The target is an ABM domain-containing protein from Shewanella, possibly a single domain of it.

Target sequence: MGQLWINAGLVTEAGLDTDEVRLALHTLAASTVKEAGCIKFEVLQHQDNPSRFTLWEHWVSSDALSAHFEAEHTLAYLARNLTKVTYIENLTMVTNEEK

Starting nanobody, numbered sequentially along the chain: QVQLQESGGGLVQAGGSLKLSCTASGLLFYILLEGWFRQIARKKREFVASIRRIGGSTNYLDSVKGRFIISRDDAKNTLYLQMNSLKPEDTAVYYCAATYSFSFTTDEEAYQYWGQGTQVTVSS

Backbone model:
Amino acid sequence: MGQLWINAGLVTEAGLDTDEVRLALHTLAASTVKEAGCIKFEVLQHQDNPSRFTLWEHWVSSDALSAHFEAEHTLAYLARNLTKVTYIENLTMVTNEEK
Amino acid sequence: QVQLQESGGGLVQAGGSLKLSCTASGLLFYILLEGWFRQIARKKREFVASIRRIGGSTNYLDSVKGRFIISRDDAKNTLYLQMNSLKPEDTAVYYCAATYSFSFTTDEEAYQYWGQGTQVTVSS
């Protein structure tokens, strides 16, 4: 029902230039943060394996995340086949109080 | 994360029909391609059909094209396989599968999530 916290792992597809993928992900993030339902969309590159990336996402609702996957900038990125998803985690903010 | 559960298998005479269902739960938004595979005896699982969650485009194994129809009900998070004009050679355990991949793939290793399978037996 409420907001979504997402952590996603990506890996560069075999044979592709990691620098090209990094730039493409930067562009995706720049467009994604303008979506009305996007609270946070950050791309981090792994120091110990630069071909790997972690997405750190926060969305106002499940509908917002669904709209993201229908957005032109998202579909354009996906169609390039630059990365493979290795994991997706749905997360809850740690607080000093239960909900 | 994602759980898949098949139902609808059974015994049917050749020429008959069955409709398989696969209900999905968990974090589904990143699942972009869903499909059906089947396993005959002790062989590798064989691709049967797939559908993209966005746009609904489909891909079929040639031997089932025209006889099998894959579809989704988005509201119920349920994947279907309508199997018509069934033949004894269609006898198999049918598995639903899901992947984060946007591109069509028939490779079972590309699918991250699997159901437990449902038996379809077509008698002559």

All structures and binding effects here were computed rather than measured, so experiments might show something different.

## Round 1: Position 102

F102N, in the nanobody's CDR3, gave a poorer predicted binder than the starting design. Phe102 had rested against Leu78 and Ala79 in a target helix, whereas the asparagine variant could not be placed reliably. A small polar amide was probably a poor substitute for a ring on this nonpolar surface.

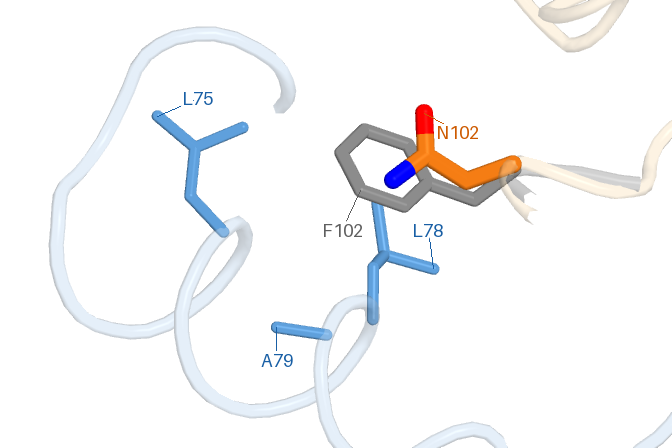
F102N near target Leu75, Leu78 and Ala79, with the old side chain gray, the new one orange and target residues blue. Throughout, dashed lines are the polar contacts of just the one model drawn; only those that persist from model to model count as bonds in the text.

## Round 2: Position 53

The CDR2 mutation R53K ranked lower. Arg53 had only grazed the target's Phe69, and with lysine the binding arrangement became uncertain. Both residues are positively charged, and so faint a contact did not explain the loss.

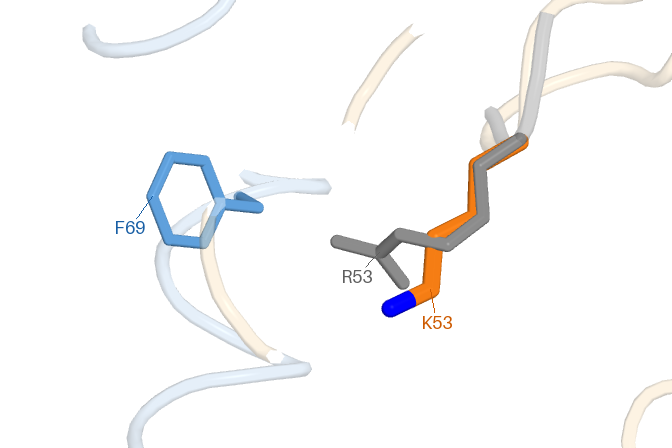
R53K beside target Phe69.

## Round 3: Position 29

With F29P in CDR1, the nanobody was predicted to bind better, and this became the working design. Phe29 had lain against Ser62 and Leu65 on a target helix. Proline kept Leu65 and exchanged Ser62 for Ser66, while the binder's Leu27 lost contact with target Ile88. Proline restricts the backbone, so it may have steadied the loop while still offering a compact nonpolar surface.

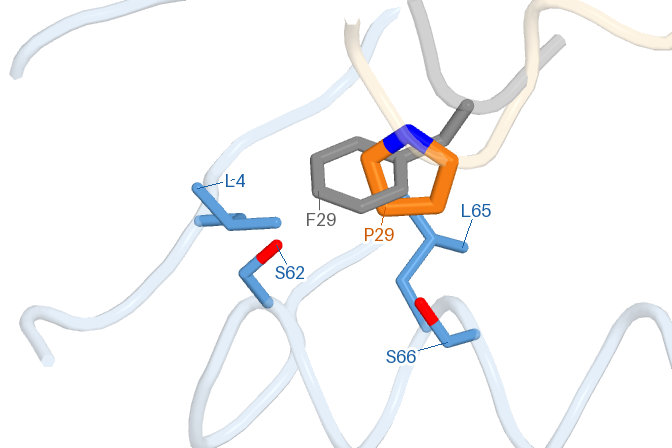
F29P with target Leu4, Ser62, Leu65 and Ser66.

## Round 4: Position 32

L32Y, also in CDR1, ranked far below the working design. Leu32 had leaned on the target's Phe69. Tyrosine kept that contact, hydrogen-bonded to the Phe69 backbone and reached target Leu78, while the binder's Ile54 gained target Glu70. These additions did not account for the drop, though the larger side chain may have fitted awkwardly. More contacts need not mean a better design.

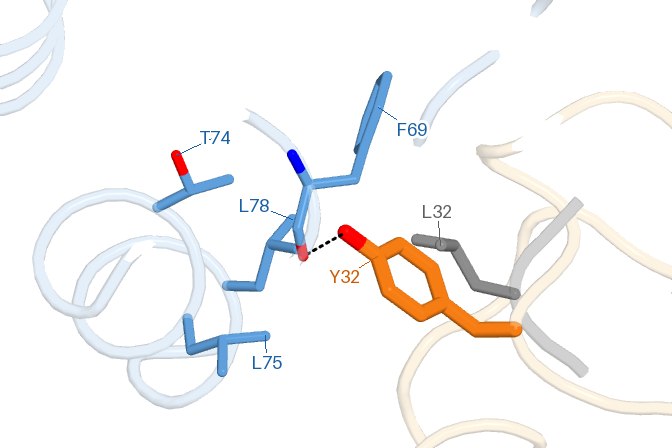
L32Y among target Phe69, Thr74, Leu75 and Leu78.

## Round 5: Position 102

F102K was expected to hurt binding badly. In the working design Phe102 sat against target Leu78, but with lysine no dependable arrangement emerged. Removing the ring and bringing a charge to a hydrophobic patch could both have been costly.

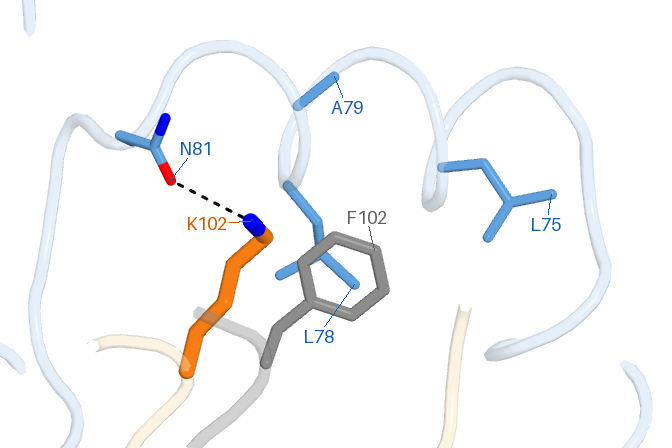
F102K near target Leu75, Leu78, Ala79 and Asn81.

## Round 6: Position 32

L32F was a poorer predicted binder than the working design. Like leucine, phenylalanine touched the target's Phe69. It lacks tyrosine's hydroxyl and still lost ground, suggesting that an aromatic ring itself suited this spot less well than leucine.

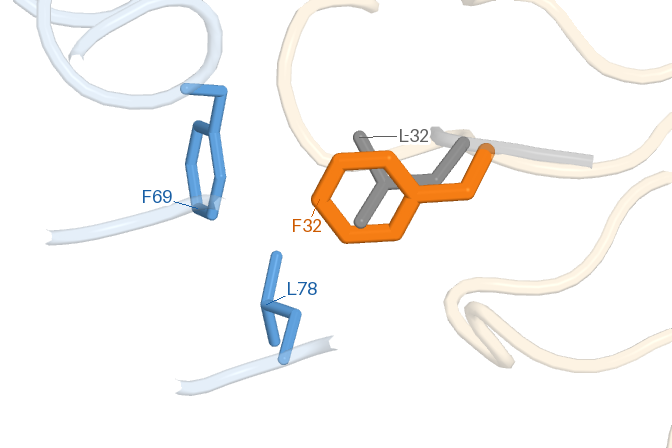
L32F beside target Phe69 and Leu78.

## Round 7: Position 100

The CDR3 mutation Y100L ranked lower. Tyr100 had stretched along Val85, Tyr87 and Ile88 of a target strand. Leucine retained Val85 and Ile88 but lost Tyr87, so a broad, flat side chain seemed to cover this strand better than a shorter aliphatic one.

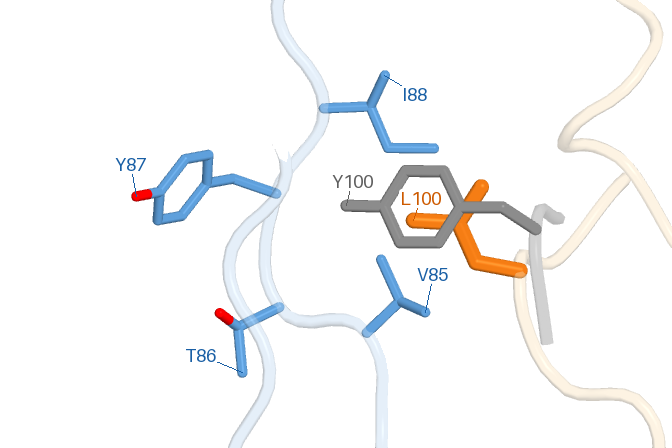
Y100L along target Val85, Thr86, Tyr87 and Ile88.

## Round 8: Position 30

Y30W, in CDR1, was predicted to bind worse. Tyr30 had nestled among target Ile6, Phe69, Ile88 and Asn90, with a hydrogen bond to Asn90. Tryptophan kept those neighbors and added Leu65 but lost the bond. Either that loss or crowding by the larger ring could have been responsible.

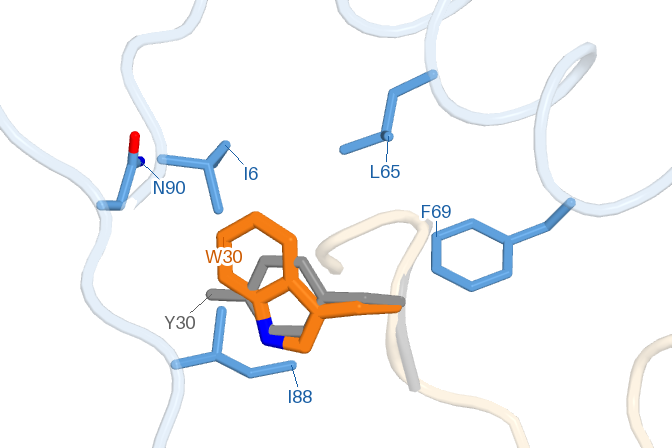
Y30W among target Ile6, Leu65, Phe69, Ile88 and Asn90.

## Round 9: Position 102

Predicted binding was far worse with F102T. Phenylalanine had met the target's Leu78, while the threonine variant had no trustworthy placement. Being short and partly polar, threonine probably could not replace the ring's hydrophobic surface.

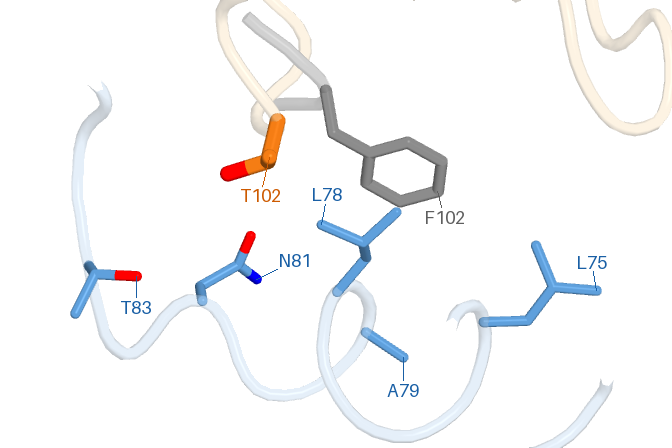
F102T near target Leu75, Leu78, Ala79, Asn81 and Thr83.

## Round 10: Position 32

L32I ranked much lower than the working design. Leucine's contact with target Phe69 disappeared, isoleucine found no stable partner, and the nanobody shifted on the target. These residues are isomers, which pointed to shape: isoleucine branches nearer the backbone and may have distorted the loop or lacked the right reach.

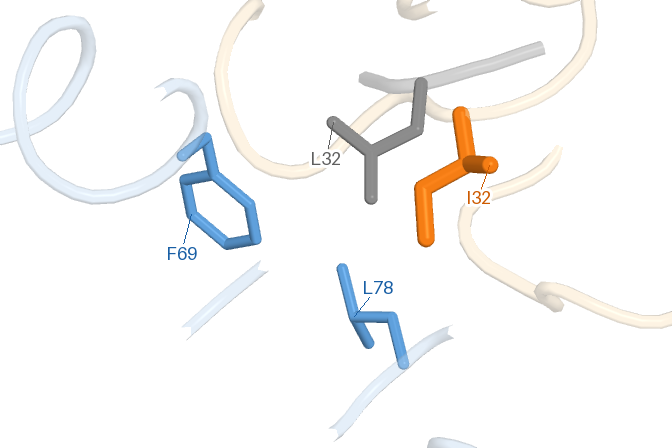
L32I beside target Phe69 and Leu78.

## Round 11: Position 28

L28N, in CDR1, ranked about level with the working design and was not kept. Leu28 had only brushed target Asn90, and asparagine made no lasting contact. The binder's Tyr30 gained target Ala8 and its Ile54 gained target Glu70, without net benefit. Position 28 appeared peripheral.

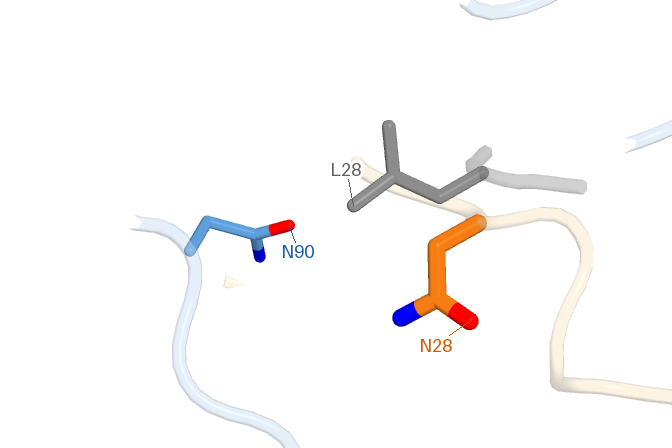
L28N near target Asn90.

## Round 12: Position 103

The CDR3 mutation S103A left predicted binding essentially unchanged, so serine stayed. Ser103 had hydrogen-bonded to Asn81 in a target loop, which alanine only skimmed. The bond apparently added little, as can happen when water offers equally good partners.

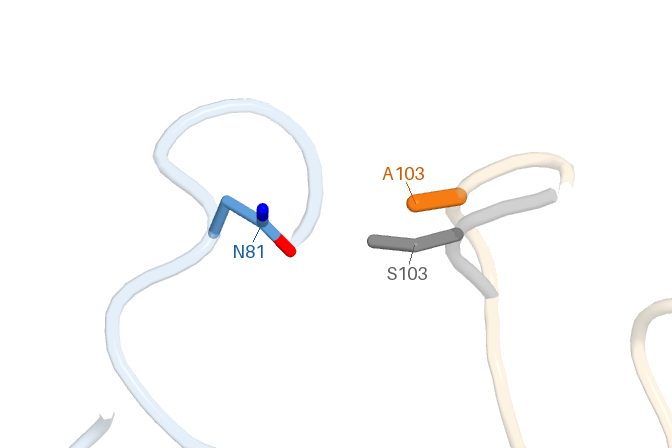
S103A beside target Asn81.

## Round 13: Position 102

F102I gave a poorer predicted binder. Where phenylalanine had pressed against target Leu78, isoleucine made only glancing contact with Leu78, Asn81 and Thr83. New contacts from the binder's Leu27 to target Asn90, and from its Pro29 to target Phe69, did not compensate. Hydrophobicity alone seemed insufficient at position 102.

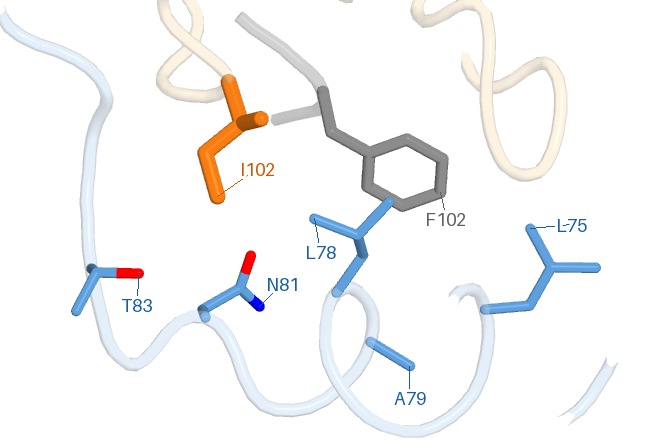
F102I near target Leu75, Leu78, Ala79, Asn81 and Thr83.

## Round 14: Position 30

Y30M ranked about the same as the working design and was not adopted. Methionine kept target Phe69 and Ile88 and added Leu65, but gave up Ile6 and Asn90, including the hydrogen bond. The binder's Leu27 picked up target Asn90. Since the bond could go without evident cost, bulk became the likelier explanation for tryptophan's result here.

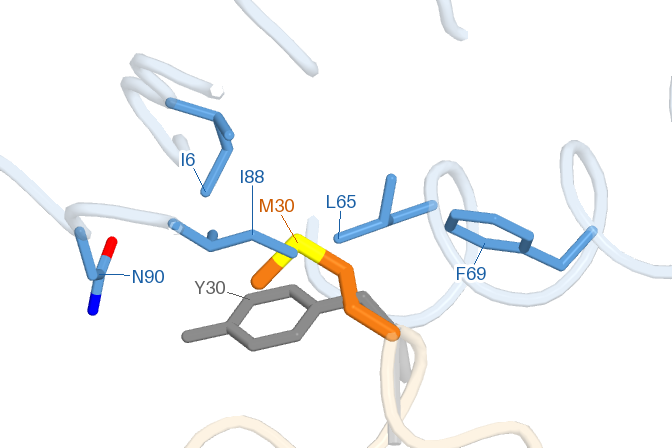
Y30M among target Ile6, Leu65, Phe69, Ile88 and Asn90.

## Round 15: Position 30

Y30A made no appreciable difference to predicted binding, and tyrosine remained. Of tyrosine's target partners, alanine retained only Phe69, losing Ile6, Ile88 and Asn90. The contact-rich ring thus seemed dispensable, a reminder that contacts show where a residue sits more reliably than what it contributes.

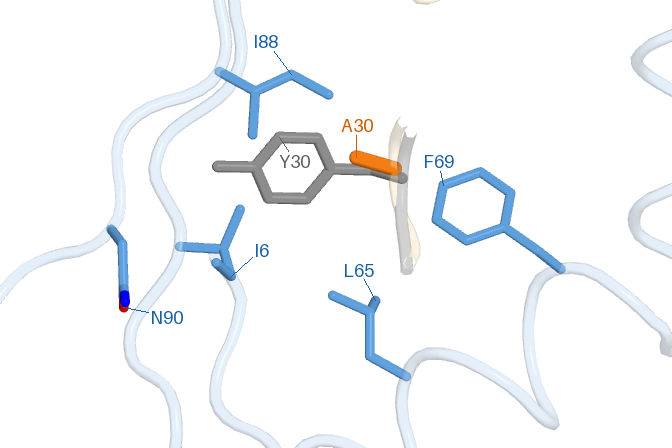
Y30A with target Ile6, Leu65, Phe69, Ile88 and Asn90.

## Round 16: Position 102

F102L ranked below the working design. Leucine preserved the contact with target Leu78, so no lost partner explained the decline. Together with the other substitutions here, it suggested that the breadth of phenylalanine's flat, nonpolar face mattered.

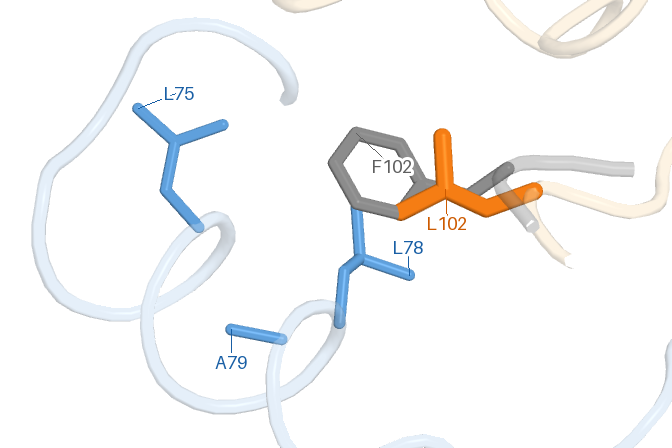
F102L beside target Leu75, Leu78 and Ala79.

## Round 17: Position 100

Y100W gave a better predicted binder and became the working design, with Pro29 retained. Tryptophan kept tyrosine's contacts with target Val85, Tyr87 and Ile88 and added Thr86. Its larger ring probably covered more of the strand, consistent with the decline seen with the smaller leucine.

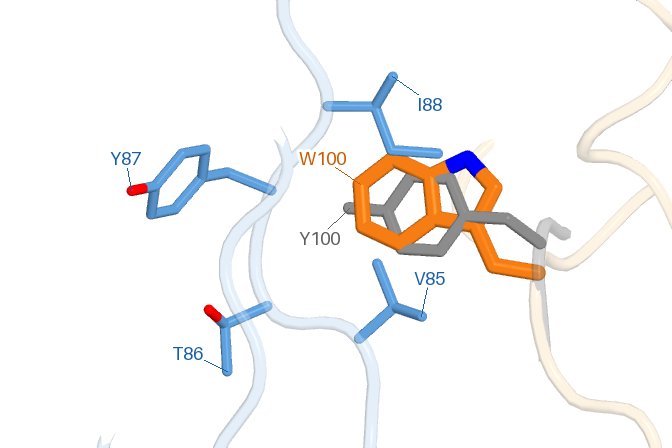
Y100W along target Val85, Thr86, Tyr87 and Ile88.

## Round 18: Position 32

L32V was expected to hurt binding severely relative to the new working design. Leu32 had touched target Phe69, but the valine variant could not be positioned with confidence. Valine is shorter and, like isoleucine, branches next to the backbone, again suggesting a need for leucine's particular shape.

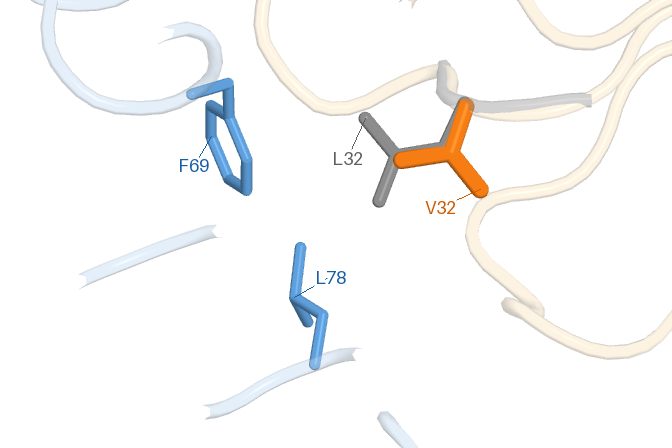
L32V, laid onto the earlier design's pose, near target Phe69 and Leu78.

## What the predictions favor

The best design carried F29P/Y100W and ranked far above the starting nanobody, although its predicted interface was only moderately confident.

Final sequence: QVQLQESGGGLVQAGGSLKLSCTASGLLPYILLEGWFRQIARKKREFVASIRRIGGSTNYLDSVKGRFIISRDDAKNTLYLQMNSLKPEDTAVYYCAATWSFSFTTDEEAYQYWGQGTQVTVSS

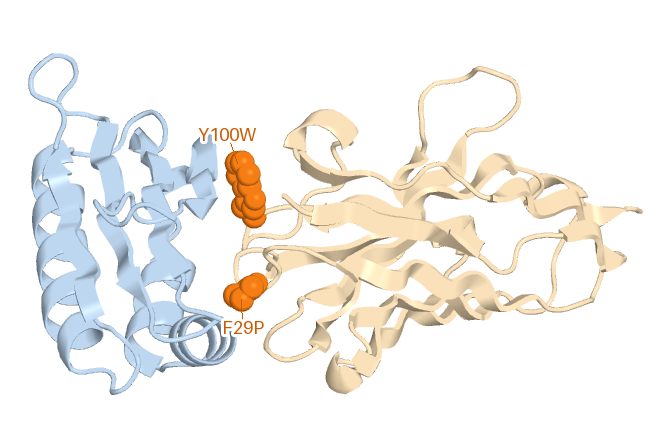
The final complex, with the target pale blue, the binder pale orange and the side chains that differ from the start as orange spheres.

The predictions favor a binder that covers the target's largely nonpolar helix and strand surfaces with closely matched shapes. In CDR3, position 100 prefers a large aromatic along target Val85 to Ile88, with tryptophan ahead of tyrosine and leucine behind both. Position 102 prefers phenylalanine against target Leu75, Leu78 and Ala79. Polar, charged and aliphatic replacements all ranked lower, especially lysine and threonine.

In CDR1, the predictions favor proline over phenylalanine at position 29, beside target Leu65 and Ser66, and leucine at position 32, against target Phe69. Aromatic rings and side chains that branch next to the backbone are best avoided at 32. In CDR2, arginine is preferred to lysine at 53, for reasons the contacts leave unclear. The binder's Leu27 and Ile54 touch target Ile6 and Leu75, respectively, but were not tested.

There is more freedom at binder positions 28, 30 and 103, which tolerated asparagine, methionine or alanine, and alanine, respectively. The hydrogen bonds from Tyr30 and Ser103 appear optional, though the predictions argue against the bulk of tryptophan at position 30.